# Mutations in a nanobody designed against bacterial endonuclease III

The nanobody covers a patch of helices and loops on bacterial endonuclease III, where aromatic and small nonpolar side chains lie beside acidic ones. All structures and binding effects described here are computed estimates that only experiments could confirm.

Target sequence: MPSPKYPSTVWDVAAALQNRYRDFNHYNLKNPLDELLFIICSTKTGEASYRSTFRSLKETFPTHYQIAEAPAEYIARPIVSGGLSNQKAKSIRELLDIIVEKFGEPTLKPLRKMGDEEAEAFLLSLPGVGKKVARCVLMYSLGRQVFPVDTHCWRIARRLGWVRPTQKDKHCAPRDMDRLQSKIPPELRYSLHVNMISLGREICTPTAPRCDECPVSTWCPKINAH

Starting nanobody sequence: QVQLVESGGGPVEAGGSLRLSCAASGRTSSILRMAWFRQAPGKEREFLSVLYWRFNVASIADSVKGRFTMSRDPAKITVYLQMNGLKPEDTAVYYCAAIQEFSPGPLDSPEQWSDWGQGTQVTVSS

Structure prediction before any mutation:
Amino acid sequence: MPSPKYPSTVWDVAAALQNRYRDFNHYNLKNPLDELLFIICSTKTGEASYRSTFRSLKETFPTHYQIAEAPAEYIARPIVSGGLSNQKAKSIRELLDIIVEKFGEPTLKPLRKMGDEEAEAFLLSLPGVGKKVARCVLMYSLGRQVFPVDTHCWRIARRLGWVRPTQKDKHCAPRDMDRLQSKIPPELRYSLHVNMISLGREICTPTAPRCDECPVSTWCPKINAH
Amino acid sequence: QVQLVESGGGPVEAGGSLRLSCAASGRTSSILRMAWFRQAPGKEREFLSVLYWRFNVASIADSVKGRFTMSRDPAKITVYLQMNGLKPEDTAVYYCAAIQEFSPGPLDSPEQWSDWGQGTQVTVSS
Repeated sequence: MPSPKYPSTVWDVAAALQNRYRDFNHYNLKNPLDELLFIICSTKTGEASYRSTFRSLKETFPTHYQIAEAPAEYIARPIVSGGLSNQKAKSIRELLDIIVEKFGEPTLKPLRKMGDEEAEAFLLSLPGVGKKVARCVLMYSLGRQVFPVDTHCWRIARRLGWVRPTQKDKHCAPRDMDRLQSKIPPELRYSLHVNMISLGREICTPTAPRCDECPVSTWCPKINAH
Repeated sequence: QVQLVESGGGPVEAGGSLRLSCAASGRTSSILRMAWFRQAPGKEREFLSVLYWRFNVASIADSVKGRFTMSRDPAKITVYLQMNGLKPEDTAVYYCAAIQEFSPGPLDSPEQWSDWGQGTQVTVSS
């Protein structure tokens, strides 16, 4: 197999971000089905609402068996404050039916015995589950050394010169997510993921990034940052 | 409607065992959950266990965990409560319950359950 080629700055950037942000994250649910449900409830939801929306769902359905029995309209009720509640409830209903059909119960614990590729493939087969969501479940709940790519991670990696977009302007396509993951040593993926989100929210914002305050400015070519 | 008939109650000595049965009949195809409750004299009905029919998974209340288990025979549309290590404080009327329509309320609330059996008496002597 060819040796991986990592950006020359990847270790210095990871260390500086860890010193600044300390691997803090808001999304560390140990149960992988809870993590998946949390992510679905959080979609297109303001930061002030997404924790309370998921808490409301868990209070209404204390066990996964109860939510797996529920018609979509009952699932929608506790998550109405998070927006798109009917769409989210339909997605939850459909994915739970697939999970129960595959494993006999509403659980993702069997993923613990799968390799990363097999587990990712199963999660991707669920309706509404893309590569970023699948990797969030794998990383946060199953401790897998994968790299979920959200808009912050994509923006920062482009500005650092670690990746070039396949389409000049904008989107992180699924192939781009694989390409960026391959640029990051497996052992750094968790730390870089959570700390890039913090950096992207605080300093390396979409418009007018504060590069003079950025802890990785020394190593950053600031490609298309301005 | 679903009709529920409990059986298997009776007198038993402390430390003994009993197996209760609850046979369901009528429109059984829509059963979502079946449960066991009990009611001691002067007390409210106490939740003991639930079986989620679709998944064949039972959950047992903490007060009787380790002593009671719940199971089913799907061919007979019957649930069982196996009670081991019985104590005088287990003396009660034991009720089977079923839900056919989804209800989001608490499992231990008797009003959440649409169908009930007549009950079977269990008397544990010291």

Residues are numbered sequentially along each chain, not by an antibody scheme. In the starting nanobody, Arg33 of CDR1 forms a salt bridge with target Glu69. In CDR2, Tyr52, Phe55 and Val57 gather around target Tyr65, while Arg54 pairs with target Asp97. In CDR3, Phe102 and Pro104 meet target Tyr74. Every mutation is in the nanobody, and each candidate is compared with its parent, the best design so far.

(1) As long as Leu32Phe, Tyr52Pro, Phe55Asp and Pro104Gly are included together, the binder is predicted to fall far short of the parent. In the parent, Tyr52 and Phe55 both rest on target Tyr65, but the candidate cannot be placed reliably on the target. Removing both rings and putting a charge against a largely nonpolar surface may explain the loss, although no mutation is isolated.

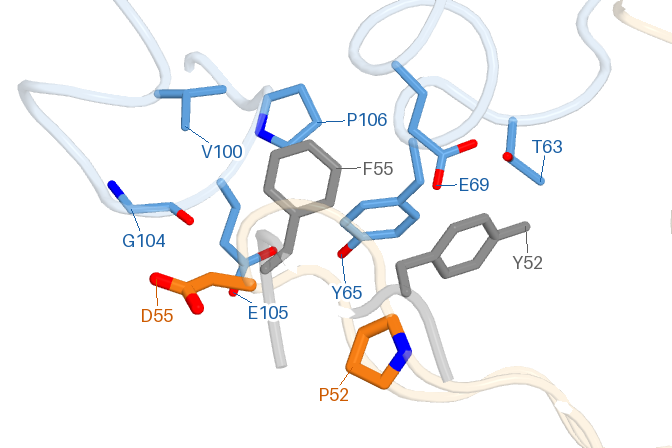
Phe55Asp and Tyr52Pro are overlaid on the parent's pose near target Tyr65, Glu69 and Val100, with old side chains gray, new ones orange and target residues blue. Here and below, any dashes link polar atoms that lie close in one sampled model; the text goes by what most predictions agree on, which may be fewer bonds.

(2) Predicted binding with Arg33Thr, Arg54Lys, Phe102Tyr and Leu107His worsens. The salt bridges to target Glu69 and Asp97 disappear, and Thr33 and Lys54 only graze Glu69. Tyr102 keeps the old ring's contacts and adds a hydrogen bond to the backbone of target Gln66, a residue that His107 also lies against. Nanobody Gly105 gains a backbone hydrogen bond with target Thr60. These additions apparently do not repay the lost charge pairs.

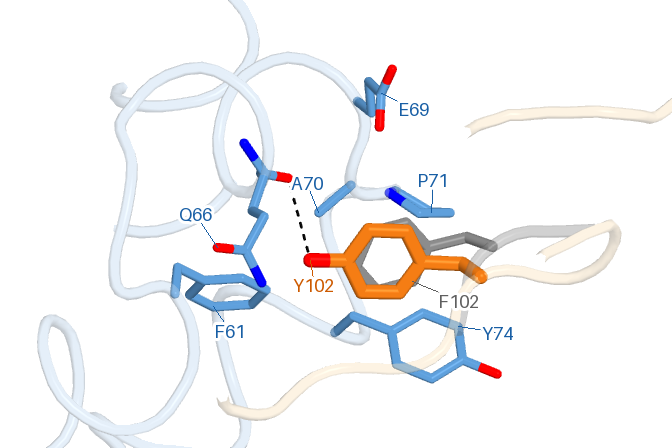
Phe102Tyr is shown with target Phe61, Gln66, Glu69 and Tyr74.

(3) The mutant carrying Leu32Ala, Arg54Met, Phe102Leu and Pro104Phe should bind the target far less avidly than the parent. Phe102 normally sits among target Phe61, Glu69, Ala70, Pro71 and Tyr74. Leucine may fill that site poorly, and methionine removes the charge at position 54, but without a dependable model of the complex the cause stays open.

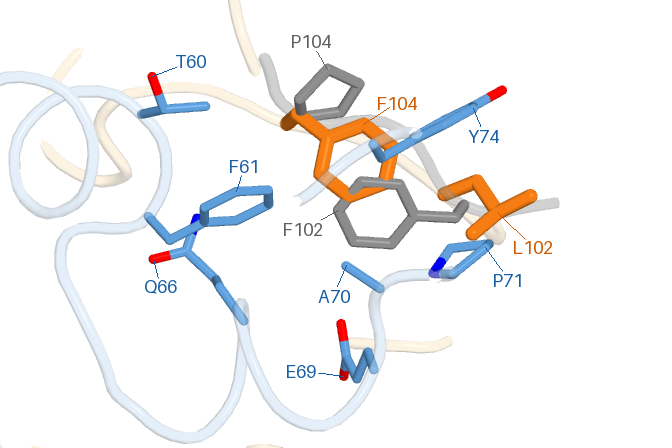
Phe102Leu and Pro104Phe appear beside target Thr60, Phe61, Pro71 and Tyr74.

(4) What Phe55Trp produces is much weaker predicted binding. The parent's Phe55 nestles against target Tyr65, Ala68, Val100 and Pro106, whereas the mutant has no well-defined binding position. Tryptophan is also aromatic and hydrophobic, so its larger ring system is the likely difficulty.

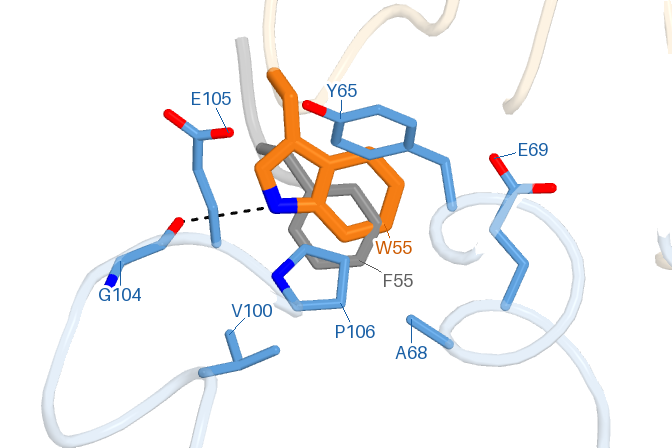
Phe55Trp is shown among target Tyr65, Ala68, Val100 and Pro106.

(5) Versus the parent, the Tyr52Ile variant is predicted to be about an equally good binder. Isoleucine retains contact with target Tyr65 and Glu69 but gives up Gln66. This suggests that a nonpolar side chain can serve at this CDR2 position without a ring. The mutation is not carried forward.

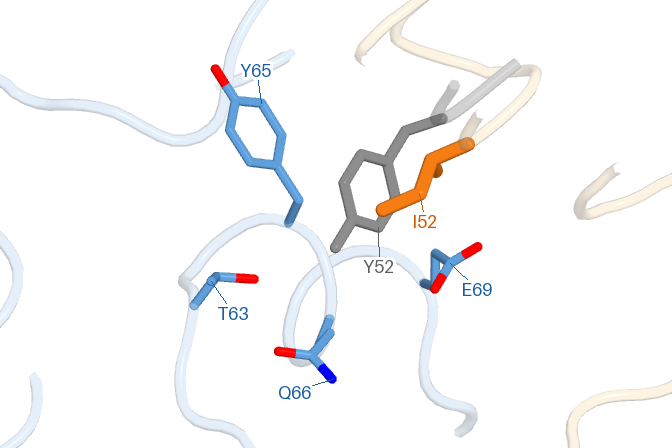
Tyr52Ile is drawn with target Thr63, Tyr65, Gln66 and Glu69.

(6) With Pro104Leu included, the binder is expected to track the parent closely. Leucine preserves the CDR3 contact with target Tyr74 and extends to Thr60 and Phe61. The wider contact brings no clear benefit, perhaps because the loop also loses proline's rigidity, and Pro104 stays.

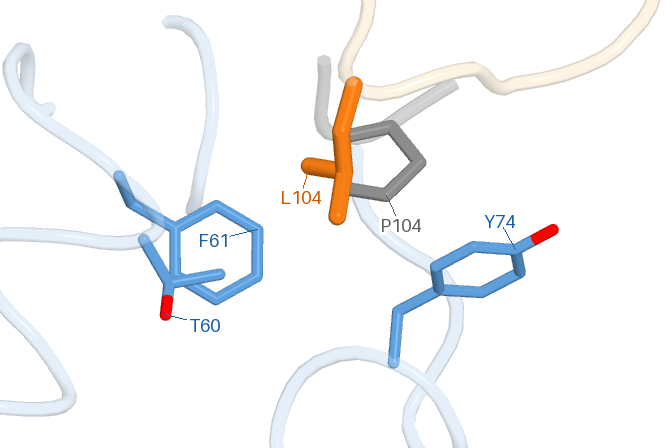
Pro104Leu appears next to target Thr60, Phe61 and Tyr74.

(7) Computed binding with Arg54Asn, Val57Tyr, Phe102Arg and Leu107Tyr worsens sharply. No convincing complex emerges. Arginine at position 102 would bring a charge into the mostly nonpolar site between target Phe61 and Tyr74, while Asn54 cannot form a salt bridge with target Asp97. Either could contribute, as could the two bulkier tyrosines.

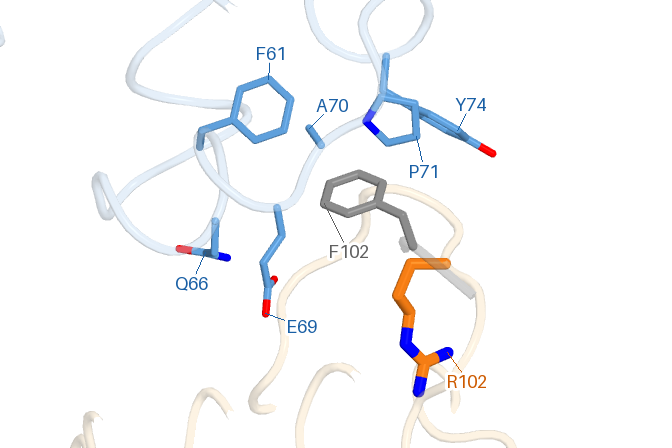
Phe102Arg is overlaid on the parent's pose near target Phe61, Glu69, Pro71 and Tyr74.

(8) The mutant combining Arg33Tyr, Tyr52Gln, Arg54Asn and Phe102Tyr should bind much less avidly than the parent. Its placement is too uncertain to assign contacts. Both salt-bridging arginines are gone, and a polar amide replaces the ring beside target Tyr65. Since Tyr102 keeps its packing in candidate 2, the other mutations seem likelier causes.

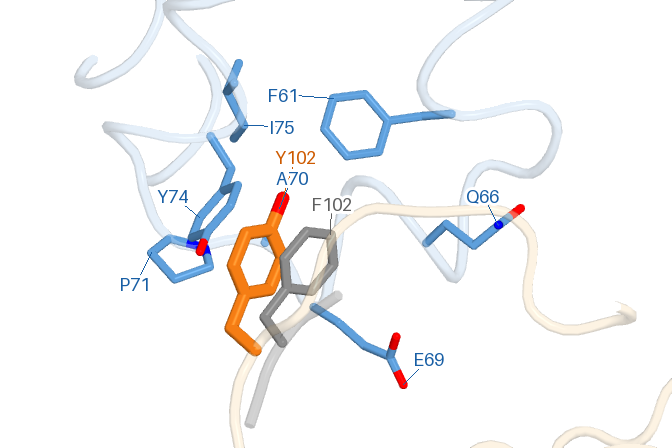
Phe102Tyr is superimposed on the parent's pose beside target Phe61, Gln66, Tyr74 and Ile75.

(9) What Arg54Ser alone produces is far weaker modelled binding. The parent's arginine reaches target Asp97, despite lying near the positive charge of target Arg93. Serine is short and neutral, and the mutant finds no settled position, which suggests that arginine's contribution outweighs the nearby repulsion.

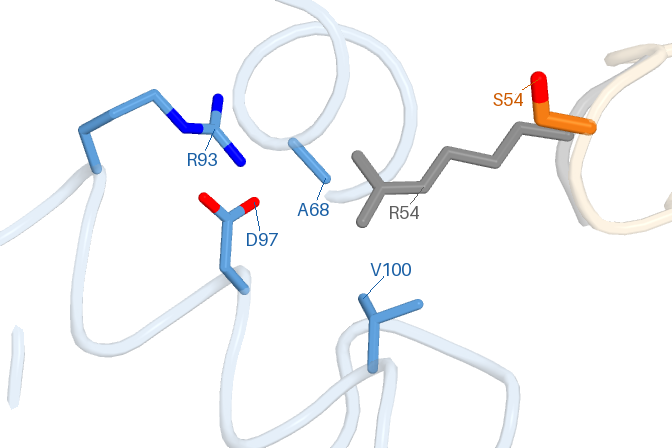
Arg54Ser is laid onto the parent's pose with target Ala68, Arg93, Asp97 and Val100.

(10) Versus the parent, the Arg54Asn variant is predicted to be by far the weaker binder. An amide apparently cannot substitute for the arginine facing target Asp97, and again no reliable complex results. Candidate 2, with lysine here, loses the salt bridge yet suffers less. Length or positive charge may therefore matter beyond that one pairing, though its other mutations blur the comparison.

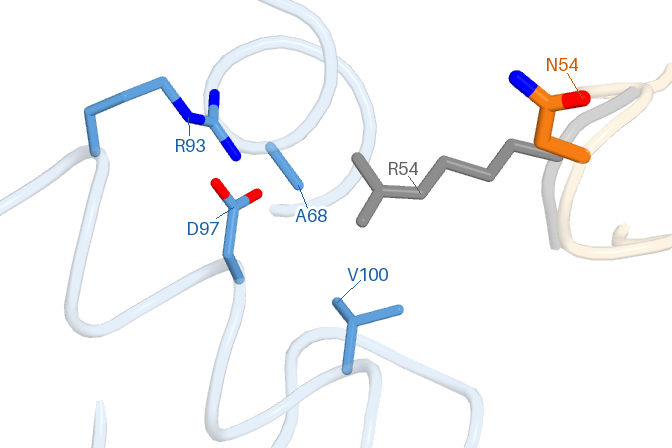
Arg54Asn is overlaid on the parent's pose near target Arg93 and Asp97.

(11) As long as Phe55Lys is included, the binder is expected to underperform the parent by a wide margin. A flexible, charged chain replaces the ring lying against target Tyr65, Ala68, Val100 and Pro106, and the new contacts cannot be established. Lost ring packing and the cost of burying a charge are plausible reasons.

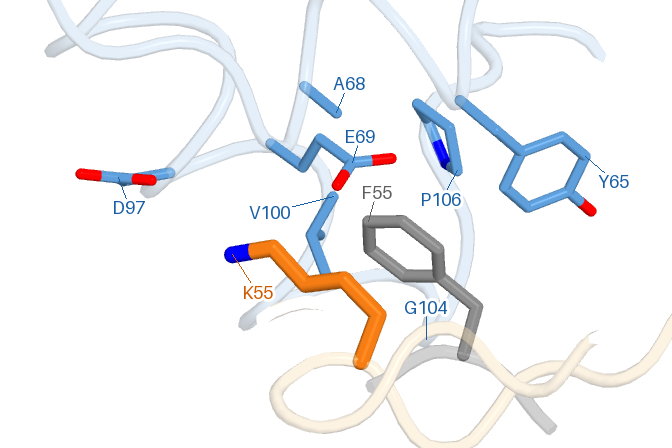
Phe55Lys is shown with target Tyr65, Ala68, Asp97, Val100 and Pro106.

(12) Predicted binding with Tyr52Phe improves. Phenylalanine touches the same target residues as tyrosine, namely Tyr65, Gln66 and Glu69, so the contacts do not explain the gain. Possibly the hydroxyl sheds water on binding without finding a good partner. This candidate becomes the parent.

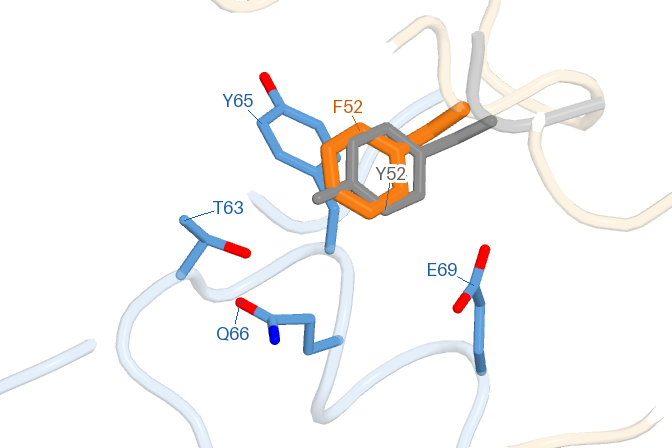
Tyr52Phe appears beside target Thr63, Tyr65, Gln66 and Glu69.

(13) The mutant with Arg33Phe, Phe55Leu, Val57Asn and Gly105Val should bind far less avidly than the new parent. It yields no trustworthy bound structure. The mutations remove the charge paired with target Glu69, alter two side chains lying on target Tyr65 and may stiffen CDR3, but their effects cannot be separated.

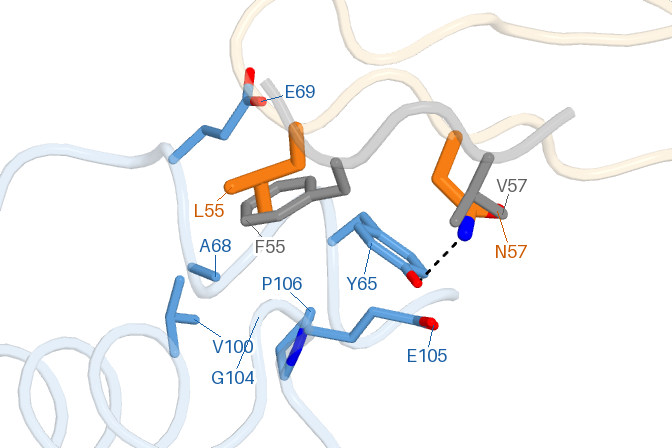
Phe55Leu and Val57Asn are drawn with target Tyr65, Ala68, Val100 and Pro106.

(14) What Phe55Tyr, Gln100Thr, Gly105Leu and Asp108Ser produce together is tighter predicted binding. Tyr55 stays against target Tyr65, Val100 and Pro106 and exchanges Ala68 for Glu105, a polar neighbor that may suit its hydroxyl. Nanobody Arg54 is no longer close to target Arg93, which may ease repulsion. The new CDR3 residues, Thr100, Leu105 and Ser108, make no persistent contact but could shape the loop, so Tyr55 cannot take sole credit. All four mutations join Phe52 in the parent.

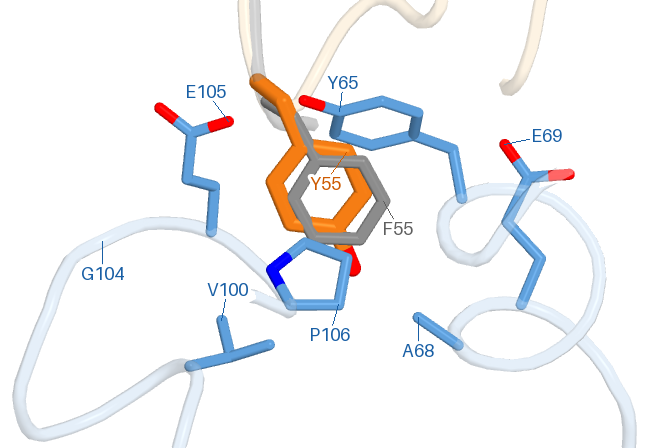
Phe55Tyr is shown among target Tyr65, Ala68, Val100, Glu105 and Pro106.

(15) Versus this parent, the Ser30Asp variant is expected to bind about equally well. Neither serine nor aspartate at this CDR1 position engages the target steadily, which probably explains why the added charge matters little. Ser30 is retained.

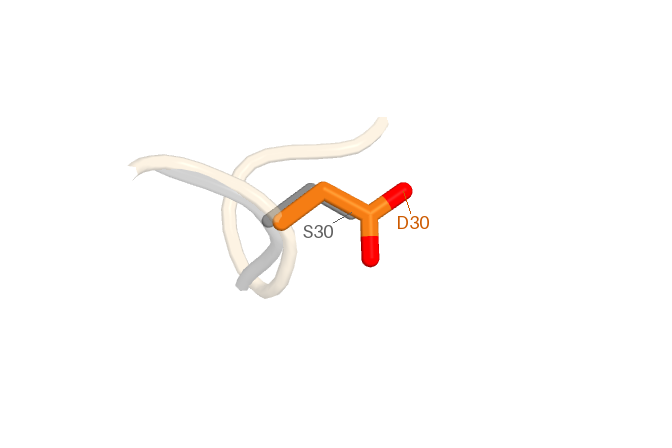
Ser30Asp is shown with no target residue near enough to draw.

(16) Modelled binding with Leu32Arg, Phe52Trp, Tyr55His and Phe102Leu worsens greatly. The candidate has no credible docked arrangement, and the parent stands. Both rings beside target Tyr65 change size, and the ring beside target Tyr74 is removed, so packing may suffer in CDR2 and CDR3 at once.

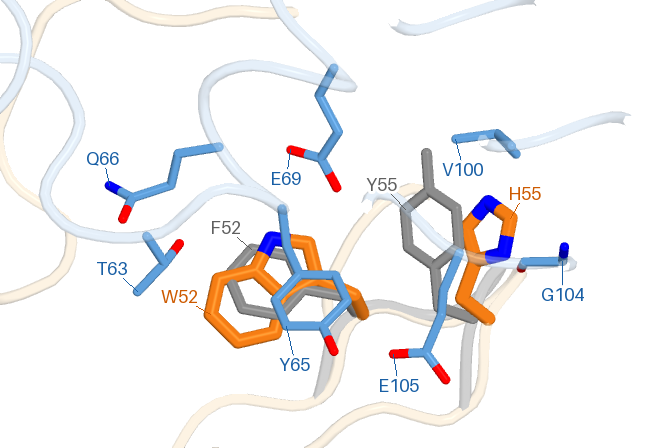
Tyr55His and Phe52Trp are overlaid on the parent's pose near target Tyr65, Gln66, Glu69 and Val100.

The best design overall is candidate 14, which carries Tyr52Phe, Phe55Tyr, Gln100Thr, Gly105Leu and Asp108Ser. It is predicted to bind far better than the starting nanobody, with moderate confidence in the modelled interface.

Final sequence: QVQLVESGGGPVEAGGSLRLSCAASGRTSSILRMAWFRQAPGKEREFLSVLFWRYNVASIADSVKGRFTMSRDPAKITVYLQMNGLKPEDTAVYYCAAITEFSPLPLSSPEQWSDWGQGTQVTVSS

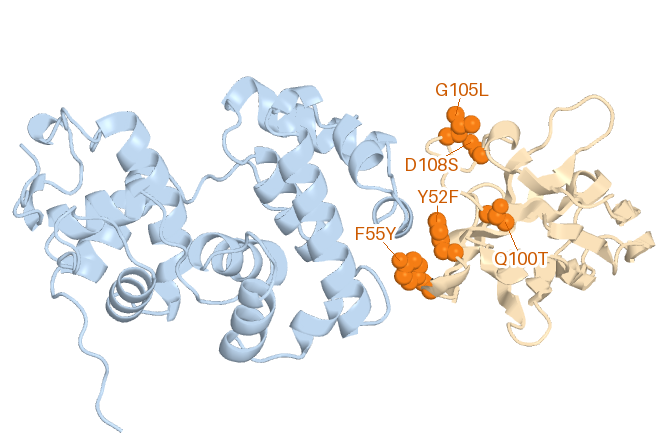
The final complex is shown with the target pale blue, the nanobody pale orange and the side chains that differ from the start as orange spheres.

For this target, the predictions favor an interface built on single aromatic rings. Nanobody position 52 does best with phenylalanine against target Tyr65, Gln66 and Glu69. Position 55 suits phenylalanine or, in the final combination, tyrosine against target Tyr65, Val100 and Pro106. Phe102 covers the site around target Phe61 and Tyr74, and Arg33 pairs with target Glu69, although neither is varied alone. Nanobody Val57, Pro104 and Leu107 supply additional nonpolar packing.

The predictions also favor keeping Arg54, even though its salt bridge is not among the final model's clear contacts. They disfavor short neutral residues there, and tryptophan or lysine at position 55. Extra contact, as with leucine at position 104, does not by itself improve predicted binding.